# Side-chain replacements in a nanobody designed against UPF0102 protein GCM10011342_25150

The target was UPF0102 protein GCM10011342_25150 from Alphaproteobacteria, possibly a single domain of it.

Target sequence: MPARLTRQQAERRGRLAESIAALLLRLKGYRILAMRYKARGGEVDIVASRAGILVFVEVKARASHEAGITAVTAQARQRIAVAAERFISHKRLHPVPACRYDLITVRHLTPRHHKNAWRAGD

Starting nanobody, numbered sequentially along the chain: QVQLQESGGGLVQPGGSLRLSCAASGSTSGIFAMGWYRQVPGKERELVATILSAGLPLFADSARGRFTISRGNAKNTVYLQMNNLKPEDTAVYYCWSKDQTPSGRETWGQGTQVTVSS

Every structure and binding effect described here was predicted by computation, not measured.

## 1. G30Y and L56V

The first step produced a far better predicted binder than the starting design. In CDR1, G30 had only grazed target R119, whereas Y30 rested against it, as aromatic rings often do with arginine. In CDR2, V56 kept leucine's contacts with target helix residues E85 and R86 and added a backbone hydrogen bond to E85. Either replacement could have supplied the gain. Both were carried forward in the reference, the best design so far.

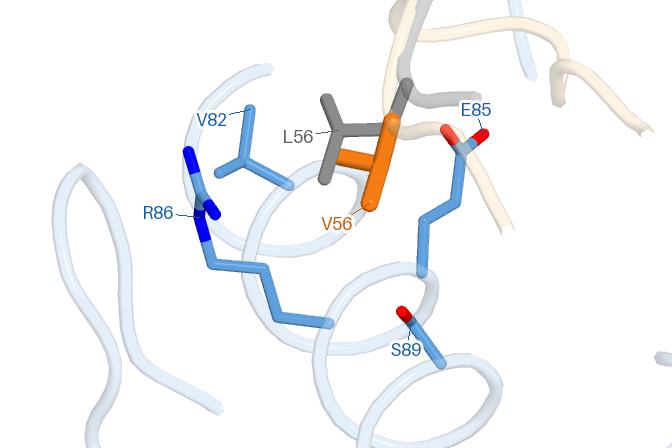
L56V beside target E85, R86 and S89, with the old side chain in gray, the new one in orange and target residues in blue. Only one of the repeated predictions is pictured each time, with dashes for its possible hydrogen bonds; some don't hold up in repeat predictions, and the text doesn't count them.

## 2. F32N and G104D

This pair came out far behind the reference. F32, in CDR1, had lain against target V96, C99 and A120, while the smaller, polar N32 only brushed V96. D104, in CDR3, made firmer contact with target A98 than glycine had. Binder S53 gained a hydrogen bond to target E85, but binder Q100 lost its packing against target A120. Uncovering a hydrophobic patch was a plausible cost, though the aspartate may have contributed.

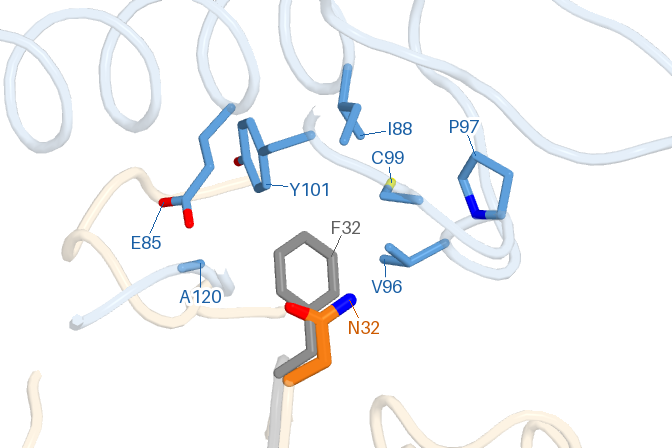
F32N with target V96, C99, A120 and their neighbors.

## 3. L58A

Computed binding fell sharply with L58A. The CDR2 leucine had leaned on target R92, whereas alanine made only glancing contact with target S89 and H94. Binder L52 also lost target V96, although binder S53 gained a hydrogen bond to target E85. Position 58 seemed to need a nonpolar side chain long enough to reach the arginine.

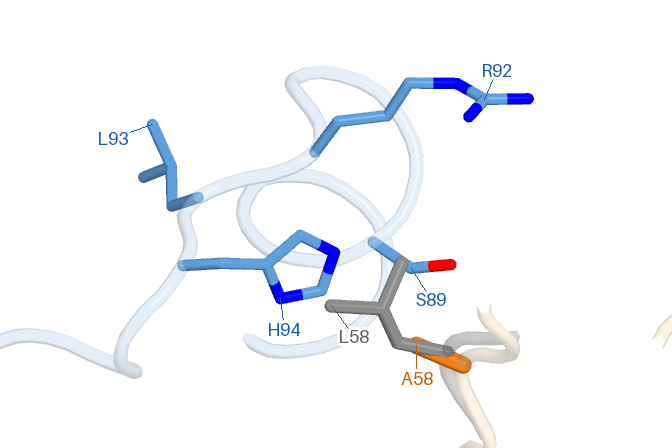
L58A near target S89, R92, L93 and H94.

## 4. L52P

L52P made a much poorer predicted binder. L52, in CDR2, had bridged target E85 and I88 on the helix and V96 in a loop. The variant could not be placed reliably on the target, so its contacts were unknown. Proline has less reach than leucine and restricts the backbone, and either property could have mattered.

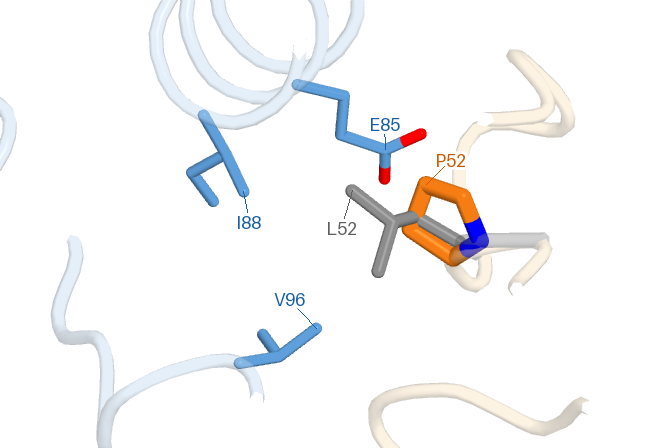
L52P laid onto the earlier design's pose, with target E85, I88 and V96.

## 5. F32E and L52Y

Predicted binding was greatly reduced, and the model found no dependable arrangement of the complex. Binder F32 and L52 had both touched target V96. Glutamate would bring a charge to that nonpolar surface, and tyrosine might crowd the space leucine had filled, but their effects could not be separated.

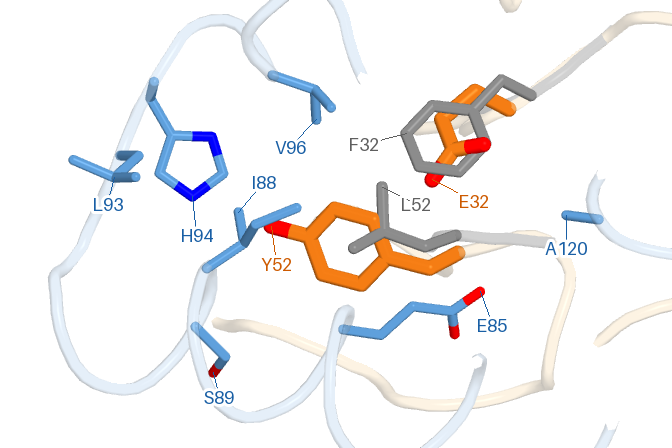
L52Y and F32E amid target residues including E85, I88, V96 and A120.

## 6. F32Q and L58P

These replacements also finished far behind in the prediction, without a trustworthy pose. They removed the binder's ring from target V96, C99 and A120 and its leucine from target R92. Losing both nonpolar contacts was a likely cause, and proline may also have distorted CDR2.

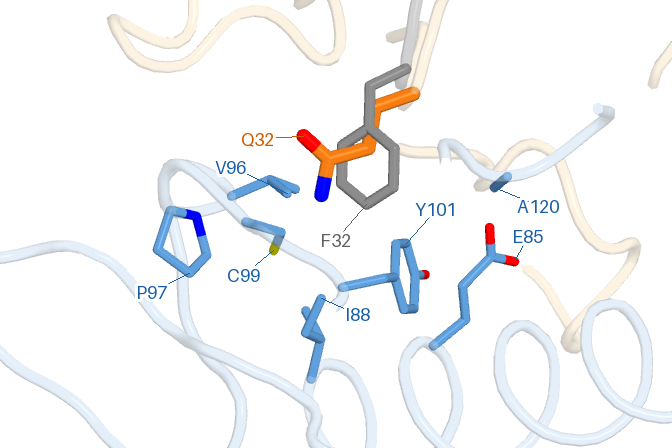
F32Q with target residues including V96, C99 and A120.

## 7. L52K and G104D

Computed binding dropped steeply with this pair. K52 kept leucine's contacts with target E85, I88 and V96 and added a hydrogen bond to target S89. D104, like glycine, scarcely reached target A98, while binder Q100 lost its packing against target R119 and A120. A charge beside hydrophobic residues or the loosened CDR3 contact might have outweighed the new bond, but neither replacement could be blamed alone.

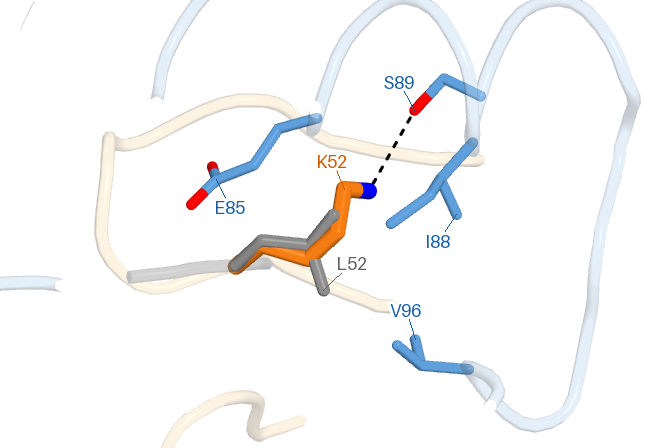
L52K among target E85, I88, S89 and V96.

## 8. S53V

Predicted binding was essentially unchanged by S53V. This CDR2 position kept its backbone hydrogen bond to target E85, and valine added contact with target A120. The serine hydroxyl appeared dispensable, but the extra contact brought no clear benefit, so the reference kept S53.

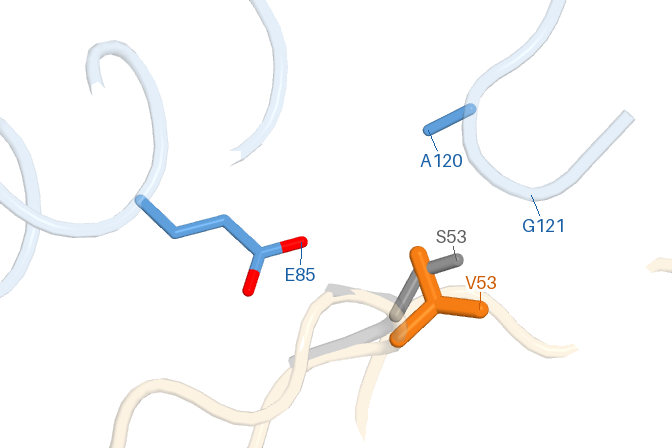
S53V near target E85, A120 and G121.

## 9. F32V and L58S

The result was a far poorer predicted binder. V32 held no consistent contact with the target, and S58 only skimmed target S89 and H94 instead of reaching R92. Binder Q100 lost both its packing and its backbone hydrogen bond at target A120, while binder S53 gained a hydrogen bond to target E85. Valine's lack of contact suggested that position 32 needed size as well as hydrophobicity, although shortening L58 could itself have explained the drop.

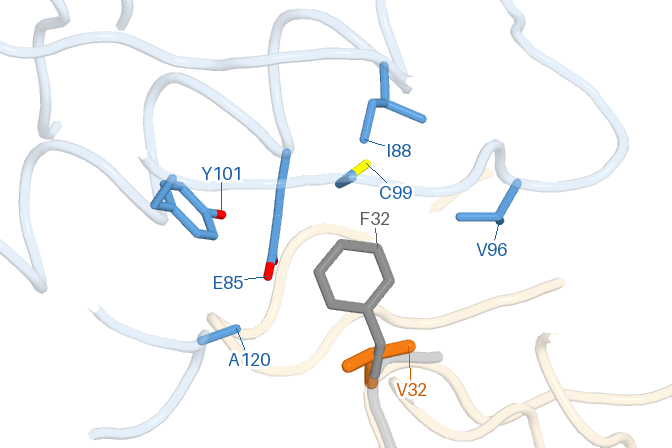
F32V with target residues including V96, C99 and A120.

## 10. Y30N

Y30N came out about level with the reference in the prediction. Tyrosine had rested against target R119, and asparagine hydrogen-bonded to it instead. This CDR1 position apparently accepted either way of meeting the arginine. The reference kept Y30.

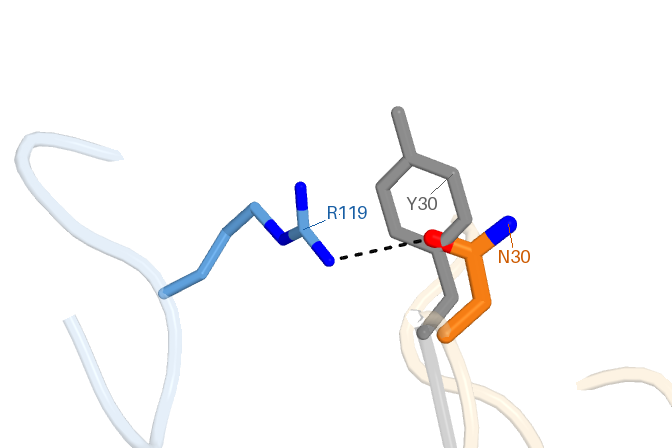
Y30N beside target R119.

## 11. S53P

Predicted binding improved with S53P, which became part of the reference. Proline gave up serine's backbone hydrogen bond to target E85 and settled against target A120. Valine had reached A120 without a gain, so that contact alone did not explain the result. Proline may have stiffened CDR2 in a shape that suited the target helix.

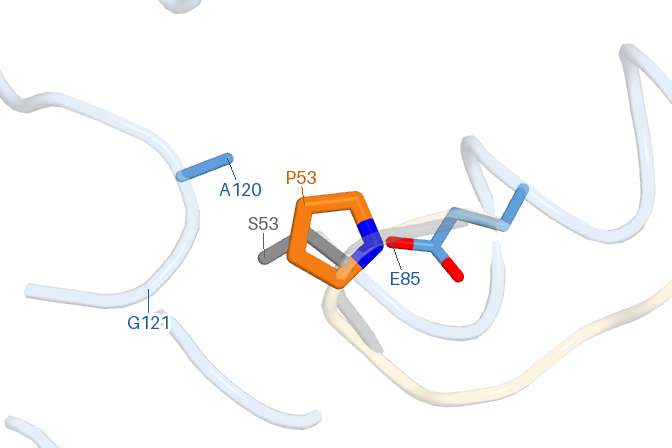
S53P near target E85, A120 and G121.

## 12. Q100R and G104F

Computed binding went down a long way with these CDR3 replacements. R100 kept glutamine's hydrogen bond to the backbone of target A120 but lost the packing there, and it placed a positive charge close to target R119. Binder Y30 also lost its contact with R119. F104 gained contacts with target I53 and A98. Repulsion between the arginines was a reasonable suspect, though the bulky phenylalanine could also have shifted the loop.

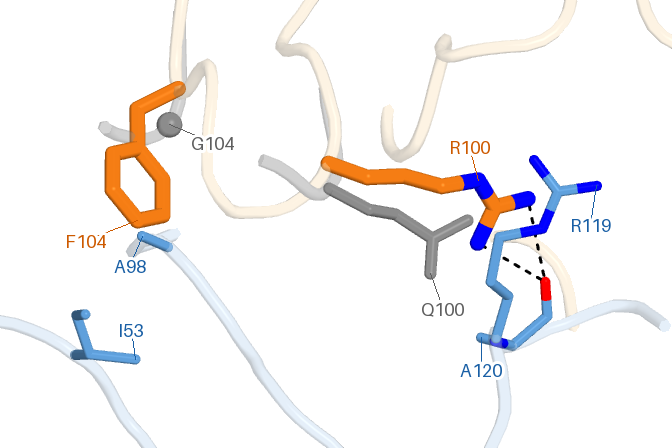
Q100R and G104F with target I53, A98, R119 and A120.

## 13. L58G

L58G was a poorer predicted binder than the reference. Leucine's contact with target R92 disappeared, and glycine formed no lasting contact in its place. Like the alanine result, this pointed to the value of a substantial side chain here.

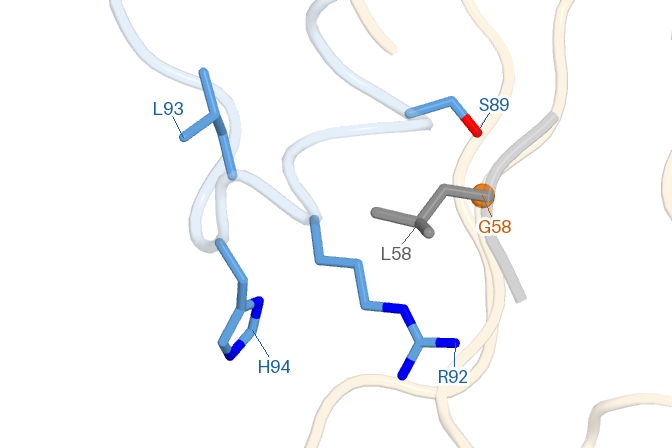
L58G near target S89, R92, L93 and H94.

## 14. A54V

A54V made no real difference to predicted binding. Both side chains at this CDR2 position touched target A81, V82 and E85, and the backbone hydrogen bond to E85 persisted. The helix surface seemed to accommodate the extra bulk without rewarding it, and A54 stayed.

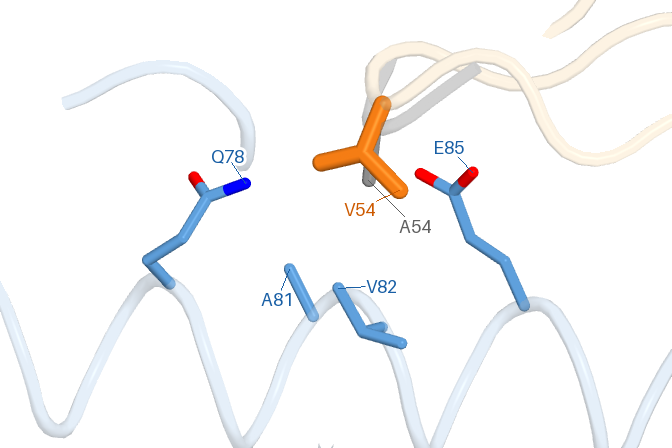
A54V against target Q78, A81, V82 and E85.

## 15. S29E and E106Y

This step came out behind in the prediction. E29, in CDR1, remained as marginal to target R119 as serine had been and formed no salt bridge. Y106, in CDR3, grazed target P95 as glutamate had, and also V96. Meanwhile, binder A33 and W96 both lost their packing against target V96. That indirect loss may have been the cost, but it could not be traced to either replacement.

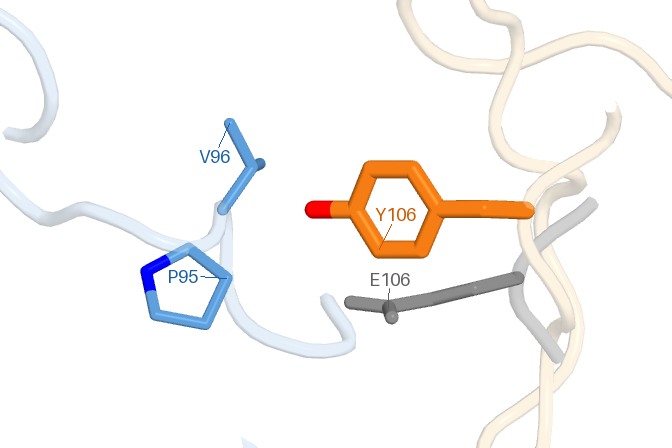
E106Y near target P95 and V96.

## 16. F32L and L52N

Predicted binding was heavily reduced, and the variant's placement on the target was uncertain. L32 stayed hydrophobic but lacked the broad ring that had covered target V96, C99 and A120. N52 put a polar amide where leucine had met target I88 and V96. Either change might have weakened this nonpolar cluster.

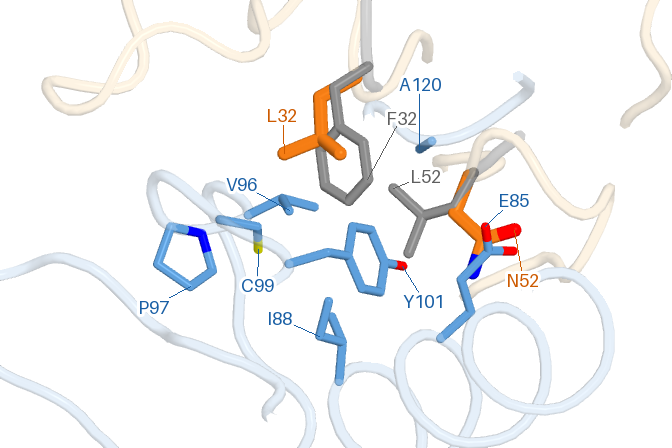
F32L and L52N laid onto the earlier design's pose, with target residues including I88, V96, C99 and A120.

## 17. F32Y and K98N

Computed binding went up, and both replacements entered the reference. Y32 preserved phenylalanine's contacts with target V96, C99 and A120, and added packing and a hydrogen bond with target strand residue Y101. In CDR3, N98 kept lysine's hydrogen bond to the backbone of target V96 but gave up its packing against V96 and P97. Keeping the ring while adding a polar partner was an attractive explanation, though K98N may have contributed.

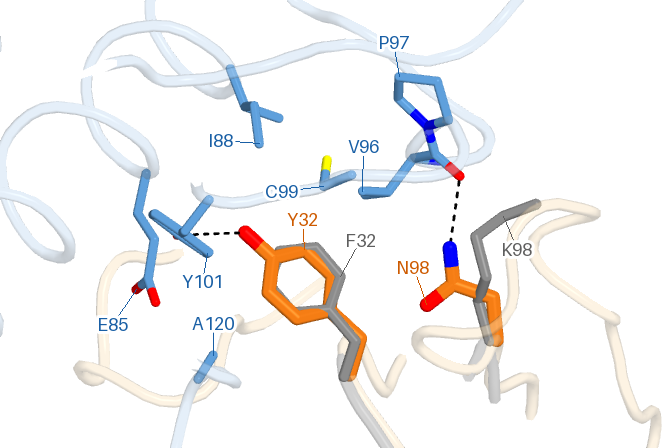
F32Y and K98N with target residues including V96, P97, C99, Y101 and A120.

## 18. Y32N

Y32N fell far behind the reference in the prediction. Asparagine only brushed target V96, P97 and C99, and tyrosine's contacts with target Y101 and A120 vanished. Binder Q100 lost its packing and hydrogen bond at target A120, while binder A54 gained contact with target E85. This single replacement suggested that the ring both covered the patch and helped position CDR3.

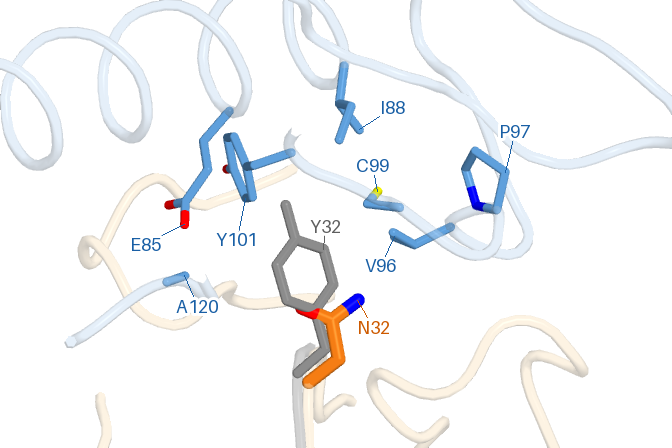
Y32N with target residues including V96, P97, C99, Y101 and A120.

## What the predictions favored against this target

The best design came from step 17 and carried G30Y, F32Y, S53P, L56V and K98N. It was a far better predicted binder than the start, with a confidently modelled interface.

Final sequence: QVQLQESGGGLVQPGGSLRLSCAASGSTSYIYAMGWYRQVPGKERELVATILPAGVPLFADSARGRFTISRGNAKNTVYLQMNNLKPEDTAVYYCWSNDQTPSGRETWGQGTQVTVSS

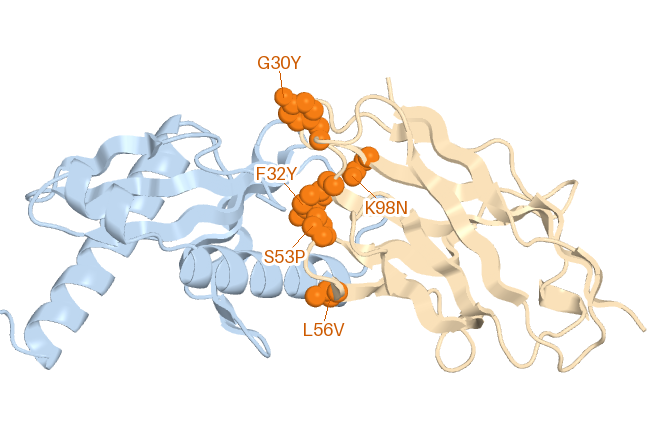
The final complex, with the target in pale blue, the binder in pale orange and the side chains that differ from the start as orange spheres.

The predictions favored an aromatic ring at binder position 32, over target V96, C99 and A120, with tyrosine also reaching Y101. They favored leucine at binder 52, against target E85 and I88, and at binder 58, against target R92. Along the target helix, the best design had proline at 53, alongside backbone hydrogen bonds from binder A54, G55 and V56 to target E85. Binder N98 and Q100 hydrogen-bonded to the backbone of target V96 and A120, respectively, and framework D61 formed an untested salt bridge with target R92.

There was some freedom at binder 30, where tyrosine and asparagine fared alike, and at 54, where alanine and valine did. The predictions argued most clearly against losing the ring at 32, shortening L58 or putting proline at 52. Other substitutes for L52, and arginine at binder 100 beside target R119, also looked unfavorable, though they were tried only in pairs. New contacts did not rescue variants that lost the binder's hold around target V96 or A120.